Design review: an antibody Fv against archaeal 16S rRNA aminocarboxypropyltransferase

Target sequence: MECHVRYEGDDDPEKCTARKLARFDLVALHNSARETPSGIVLDPHAEQALSPADRRDADNRVVALDCSWETADAERFSLRGPHRALPFLVAANPVNYGTPFQLTTAEALAGACCVLGERDVAETLLSKFRWGHTFLELNDEPLRRYAACADSAEVVAVQSEYLADAD

Starting Fv: VH: EVQLVESGGDLVKPGGSLKLSCAASRFTVGSRTMSWVRQTPDKRLEWVATISYSGGTTYYPDSVKGRFTISRDNAKNTLYLQMSSLRSEDTAMYYCARQFFAFFKYWGQGTSVTVSS VL: DVVMTQTPLSLPVSLGDQASISCRSSQSEVDSDGIPIIHWYLQKPGQSPKVLMYKGFNRASGVSDRFSGSGSGTDFTLKISRVEAEDLGVYFCSQYMGYTTTFGAGTKLELK

Predicted starting complex, target first:
Amino acid sequence: MECHVRYEGDDDPEKCTARKLARFDLVALHNSARETPSGIVLDPHAEQALSPADRRDADNRVVALDCSWETADAERFSLRGPHRALPFLVAANPVNYGTPFQLTTAEALAGACCVLGERDVAETLLSKFRWGHTFLELNDEPLRRYAACADSAEVVAVQSEYLADAD
Amino acid sequence: EVQLVESGGDLVKPGGSLKLSCAASRFTVGSRTMSWVRQTPDKRLEWVATISYSGGTTYYPDSVKGRFTISRDNAKNTLYLQMSSLRSEDTAMYYCARQFFAFFKYWGQGTSVTVSS
Amino acid sequence: DVVMTQTPLSLPVSLGDQASISCRSSQSEVDSDGIPIIHWYLQKPGQSPKVLMYKGFNRASGVSDRFSGSGSGTDFTLKISRVEAEDLGVYFCSQYMGYTTTFGAGTKLELK
């Protein structure tokens, strides 16, 4: 599984997990949608949840967005490949600790890899962060259940259980 | 609503064995992380076993490791705790719980185990 | 390895009082980059424990806004602005790490 990031570039390198992963050659950073290769685009506005069925349509690539919301909106249709939303997951990073859907780029890529059956890639990505193992421990049940789903509809059904429990 | 009902608690002698059951409703035990938590007579809570979704991986604290076994029967929708080599320190109310990420959201009513001569 | 220290162990109050319960985790330097996952449970007399607060400061469904949580680092506090009879019982903090859960010894909130 190749991991790619559409990256805008901030002056806050301590918060940028994508930049850290790129230093270890675990992700490729891209400065434009045009230069970003086709793959599954992790898009929170996508209507379809990521599921194991997406492996058939992936070029073995996952693309995360690490850019401003303005840039993401402007380039949404220029990023090639299917757009998918991550299902319900809980952040383990220190900034958004314990908060649903407030994932770092590293957590988003790791979660996507798990859903796609590439948990070993997720472990490698997260090994670069002291909190990385906590992400897999916290989300162990939902990630394994999502990975066992046949398609997006089944992932949504599983996610609905966690949304109901969170109320 | 999620419901958990424990049973099988009894008076046993030290060194004895006992199997606790937890009947679940409104969800499938095989699809969720399930745990046992006990409360000793001094009211302290102690986690004693977890079974995860992922192929039935199990976890125990050192105090019970090797003596307690958590298991499930998906056909009966029932969680079990097999206890052996029981000690007086195992005297407690045993609760079945369903875990939601990092905390126990759903608890049963408990079943009482007394280990005494 | 993890030790959860609750204080006080007993907290006698009058109805209408403000109450404050502290919980400290021994795990400031391990595995997560600073903040342990702390939860609060209330066990009313004759009942099983029930989650009251999760992640230190999020009230569970149906919990009165008289309850608030705060904390930083490894030190967390549960506050009750005006104690009512239904608040009496034993309060437990807990920490989750590595598929394990550790509970504090409990704080009994009781009438003077």

The site on this archaeal enzyme is largely helical. Target Phe88, Val90, Leu138, Pro142 and Tyr162 form a hydrophobic patch, bordered by acidic Glu137, Glu141, Glu161, Asp165 and Asp167 and by basic Arg144 and Arg145. Binder residues are labelled heavy or light, and numbering is sequential along each chain. All structures and effects described here are computed, and none comes from a measurement.

The first variant carries heavy F101M, in CDR-H3, where the phenylalanine lies against the hydrophobic patch and target Asn139. It is predicted to bind far worse than the starting design. No reliable pose emerges, which suggests that a flexible thioether cannot stand in for the broad, rigid ring.

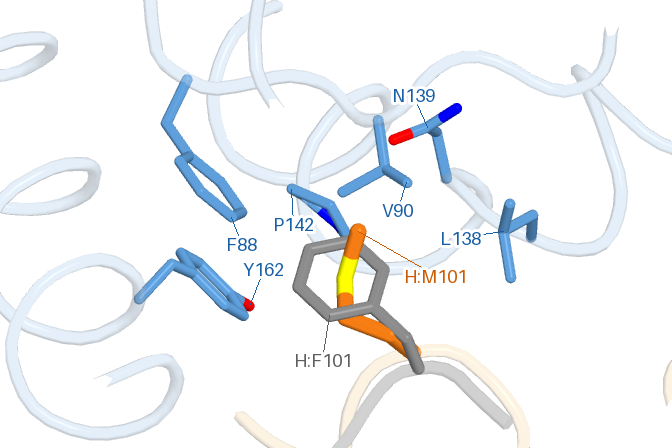
Heavy F101M beside target Phe88, Val90, Leu138, Asn139, Pro142 and Tyr162, with the old side chain gray, the new one orange and the target blue. In every panel, a dashed line is a polar contact in that particular model; the text follows the consensus of the predictions, so the two can differ.

Heavy S31A and F101V come together, changing the same ring and a serine whose backbone hydrogen-bonds to target Arg145. Predicted binding is greatly reduced, and the Fv cannot be placed with confidence. Valine is probably too short to span the patch, though the two edits are not separated.

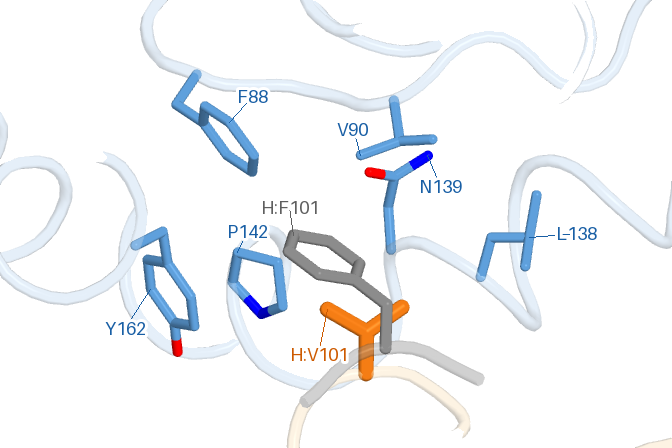
Heavy F101V with target Phe88, Val90, Leu138 and Tyr162.

In CDR-L1, light D33N and I35V replace an aspartate resting on target Arg130 and Trp131 and an isoleucine whose backbone bonds to target Tyr97. The predicted effect is positive, and this variant becomes the incumbent, the best design so far. Light Val35 sits against target Arg130, Trp131 and Thr134, with a backbone hydrogen bond to the threonine, while light Asn33 only grazes the surface. The loop may fit the helix better, but neither edit can be credited alone.

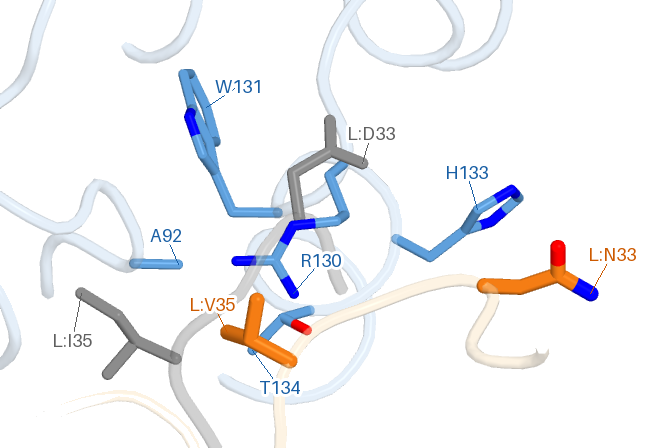
Light D33N and I35V near target Arg130, Trp131, His133 and Thr134, with the old binder overlaid on the new pose.

Heavy Y53T removes a ring that, in the starting design, lies along target Glu141, Arg144 and Arg145, and light F57V removes one with no stable contact. The pair is predicted to bind much worse. With no dependable pose to inspect, lost aromatic packing against the arginines is only a possible cause.

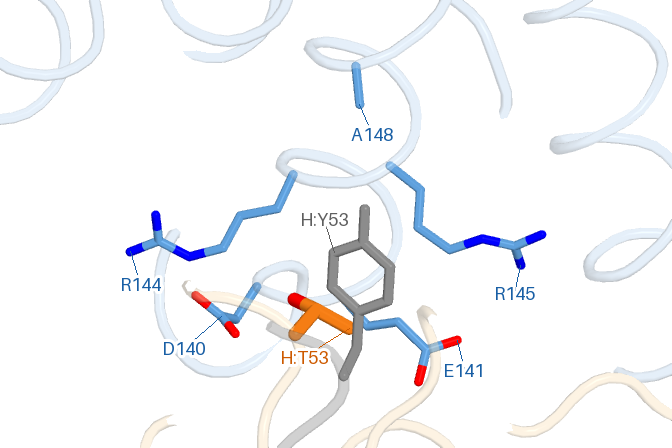
Heavy Y53T with target Glu141, Arg144 and Arg145.

The next variant combines heavy S31G with light Y96W. In the incumbent, the serine just brushes target Glu141 and Arg145, and the tyrosine brushes target Glu137. Predicted binding is improved, and both edits carry forward. Light Trp96 lies against target Thr134, Glu137 and Leu138, while the glycine stays marginal. The pose shifts and salt bridges rearrange, with heavy Arg98 taking over target Glu141 from heavy Arg32. The larger indole plausibly fills spare room, although the glycine may also contribute.

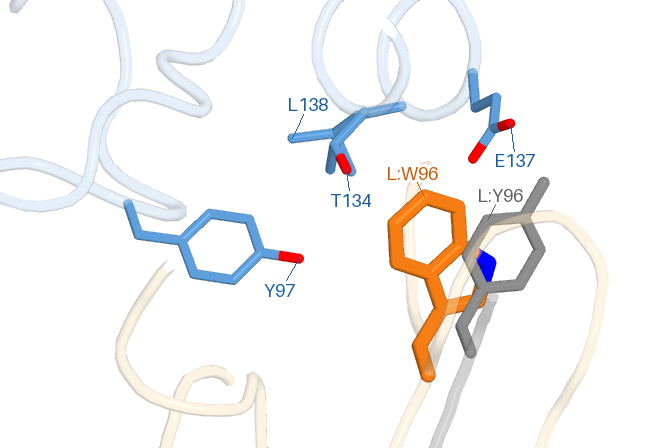
Light Y96W with target Tyr97, Thr134, Glu137 and Leu138.

Heavy S54D, at a serine without lasting contact, is paired with heavy F101M on the hydrophobic patch. The predicted effect is strongly negative. The aspartate finds no partner, and the methionine reaches most of the patch but misses target Phe88. Given the earlier result for methionine alone, loss of the ring is the likelier cause.

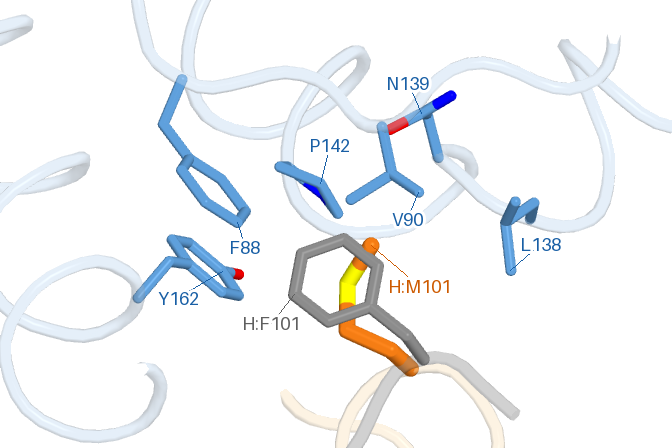
Heavy F101M among target Phe88, Val90, Leu138, Pro142 and Tyr162.

Light Y99R replaces a CDR-L3 tyrosine that leans on target Glu137. This variant is predicted to bind far worse. Despite its complementary charge, the arginine holds no steady contact, and the pose moves at the expense of heavy-chain contacts. The ring may help to set the orientation of the Fv.

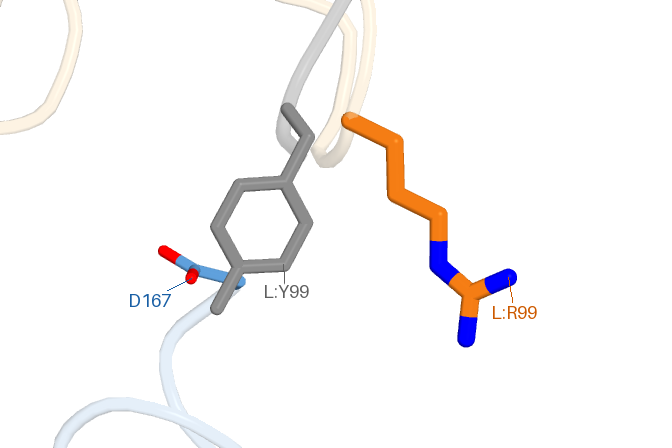
Light Y99R and target Asp167, with the old binder overlaid on the new pose.

Light G56L adds a side chain at a CDR-L2 glycine that does not engage the target. Predicted binding is essentially unchanged, and the incumbent stays. The leucine does not engage it either, which probably explains the indifference.

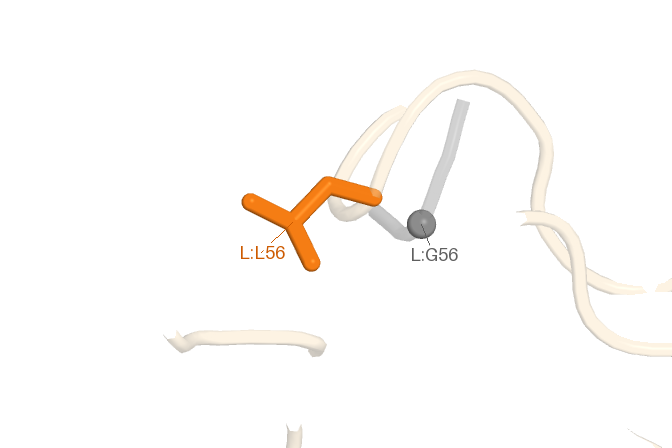
Light G56L, with no target residue near enough to draw.

Light Y54K alters a framework tyrosine that rests on target Asp167 and hydrogen-bonds to its backbone. The variant is predicted to bind better and becomes the incumbent. Light Lys54 bonds to the backbone of target Ala166 and Asp167, and light Phe57 now reaches target Phe88 and Val90, though heavy Lys105 loses a salt bridge to target Asp165. A flexible, positive donor seems to suit this acidic chain end and may let CDR-L2 settle closer.

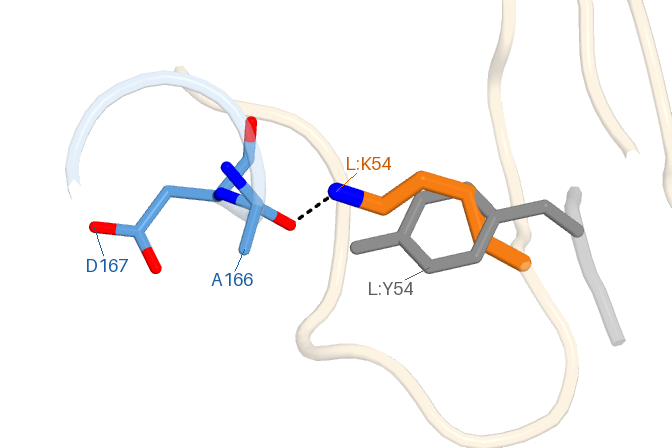
Light Y54K with target Ala166 and Asp167.

Heavy F101Y adds a hydroxyl to the ring on the hydrophobic patch. Predicted binding is sharply reduced. The tyrosine touches the same target residues, so its contacts do not explain the drop. One possibility is the cost of burying a polar group in a snug, nonpolar space.

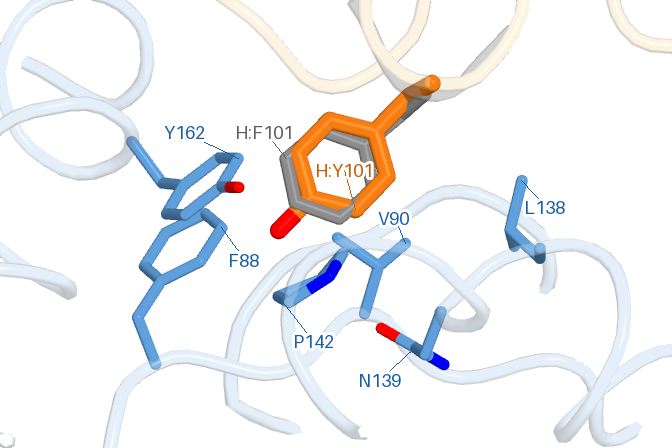
Heavy F101Y with target Phe88, Val90, Leu138, Pro142 and Tyr162.

Light K55I and G98R change a lysine that skims target Tyr97 and Gly98 and a glycine that skims target Glu137. The predicted effect is negative, even though the isoleucine meets target Val90 and the arginine forms a salt bridge with target Glu137. Losses elsewhere may outweigh these gains: heavy Tyr53 leaves target Arg145, and heavy Phe100 leaves target Ala166.

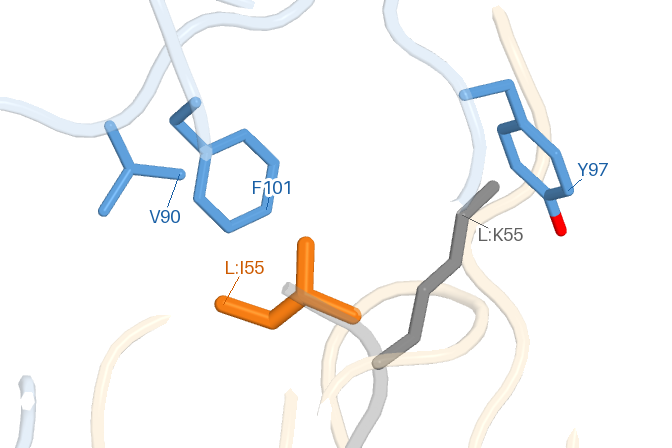
Light K55I with target Val90, Tyr97 and Phe101.

Light N58Y replaces an asparagine that hydrogen-bonds to target Asp167. It is predicted to bind worse. The tyrosine has no lasting partner, and light Phe57 comes away from target Phe88 and Val90, so the small amide may help to hold this loop in place.

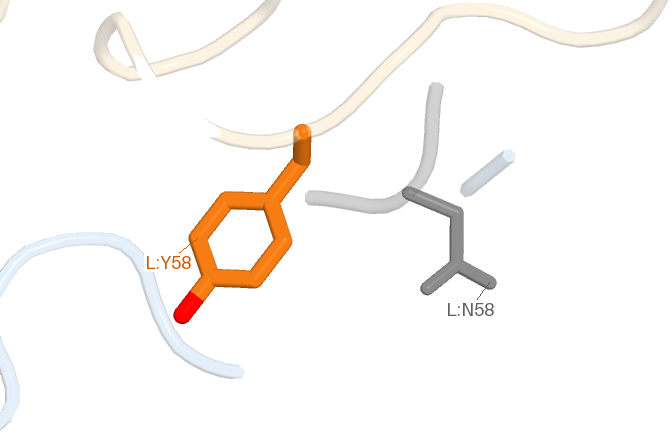
Light N58Y, with the old binder overlaid on the new pose and no target residue near enough to draw.

Heavy Y53E and light Y99R put charges in place of tyrosines, the first lying on target Arg144 and Arg145 and the second on target Glu137. Predicted binding is reduced. The glutamate keeps only target Arg144, while the arginine this time does form a salt bridge with target Glu137. Matching charges apparently fails to repay the loss of the rings.

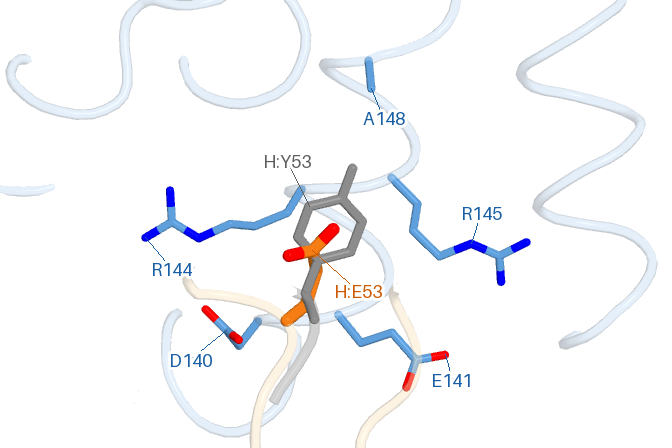
Heavy Y53E with target Glu141, Arg144 and Arg145.

Heavy F101P, on the hydrophobic patch, comes with light N33D, which reverts an asparagine in glancing contact with target Tyr97, Trp131 and Thr134. The predicted effect is large and negative. The aspartate meets target Arg130 and His133, but the proline reaches only target Val90 and Ala166. Heavy Phe100 moves onto part of the patch, seemingly without making up for the missing ring.

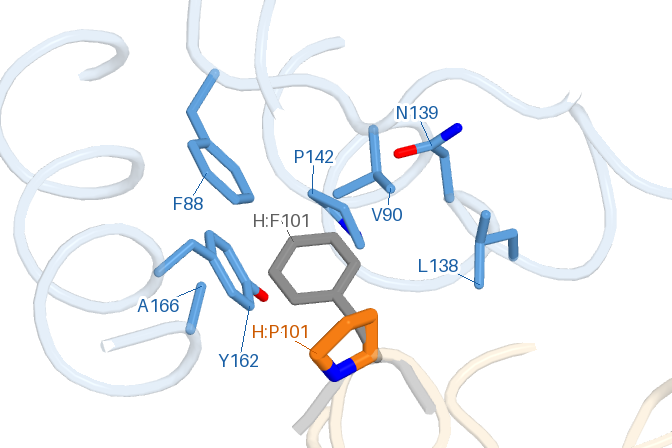
Heavy F101P with target Phe88, Val90, Pro142, Tyr162 and Ala166.

Light I37V and Y99W change residues that touch target Tyr97 and Glu137, respectively. Together they are predicted to bind worse. The valine keeps its partner, the tryptophan lies on target Asp140 instead, and light Phe57 loses target Phe88, Val90 and Pro100. That lost packing may be the cost, and either edit could be responsible.

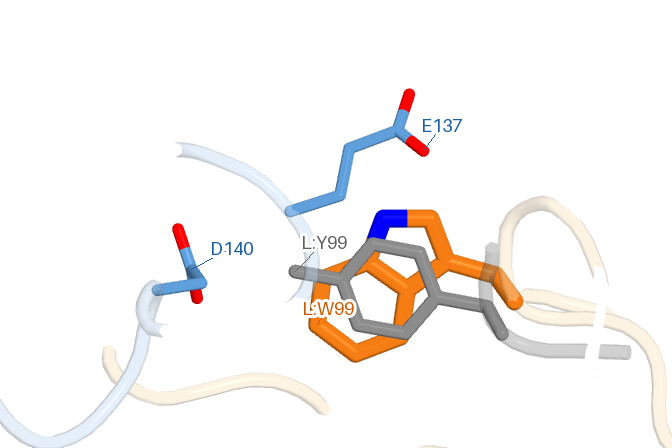
Light Y99W with target Glu137 and Asp140.

Heavy S52K and F101R replace a serine at the edge of target Asp140 and the ring on the patch. Predicted binding is greatly reduced, and no trustworthy pose results. A charge on this nonpolar surface is probably costly, although the lysine's share is unknown.

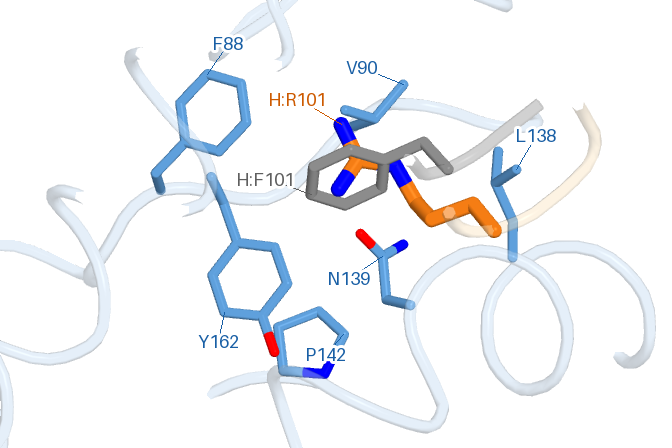
Heavy F101R with target Phe88, Val90, Leu138 and Tyr162.

Light S61G trims a serine that only just reaches target Asp167. The predicted effect is about neutral, and the edit is not kept. The glycine's contact is equally faint, suggesting that the hydroxyl adds little.

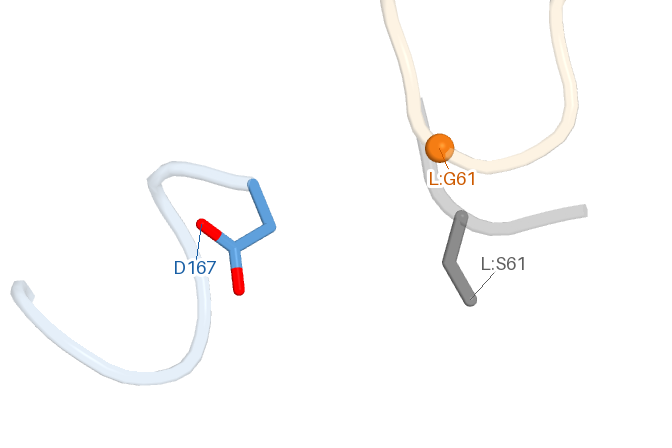
Light S61G with target Asp167.

The best design overall carries heavy S31G and light D33N, I35V, Y54K and Y96W. It is predicted to bind far better than the start, with a confidently modelled interface.

Final Fv: VH: EVQLVESGGDLVKPGGSLKLSCAASRFTVGGRTMSWVRQTPDKRLEWVATISYSGGTTYYPDSVKGRFTISRDNAKNTLYLQMSSLRSEDTAMYYCARQFFAFFKYWGQGTSVTVSS VL: DVVMTQTPLSLPVSLGDQASISCRSSQSEVDSNGVPIIHWYLQKPGQSPKVLMKKGFNRASGVSDRFSGSGSGTDFTLKISRVEAEDLGVYFCSQWMGYTTTFGAGTKLELK

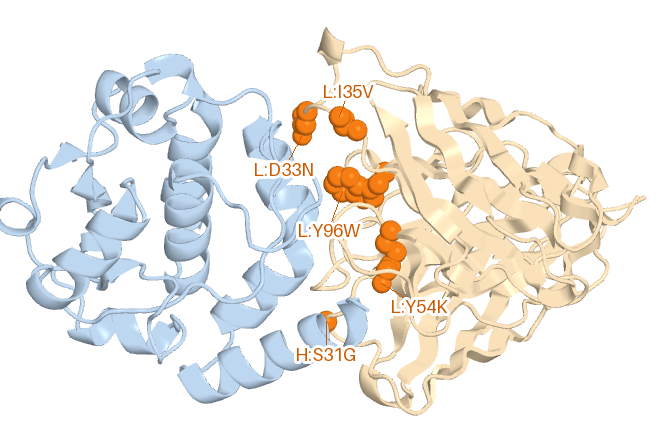
The final complex, with the target pale blue, the binder pale orange and side chains that differ from the start as orange spheres.

Above all, the predictions favor phenylalanine at heavy 101, set against target Phe88, Val90, Leu138, Pro142 and Tyr162. Methionine or tyrosine alone greatly reduces predicted binding, as do paired edits that bring valine, proline or arginine. Around it they favor aromatic packing: heavy Phe100 on target Tyr162 and Ala166, light Phe57 on target Phe88 and Val90, heavy Tyr53 along target Arg144 and Arg145, and light Trp96 and Tyr99 on target Glu137. Support for light Trp96, as for light Asn33 and Val35, comes only from paired edits.

On the acidic border, the favored design offers positive charges and hydrogen-bond donors. Heavy Arg32 and Arg98 meet target Glu141 and Glu161, while light Lys54, light Asn58, heavy Lys105 and heavy Tyr106 hold the stretch from target Asp165 to Asp167. The predictions argue against trading a packed ring for a hoped-for salt bridge, as at light 99, and against a bulky ring at light 58. The edits tried at light 56 and 61 make little difference.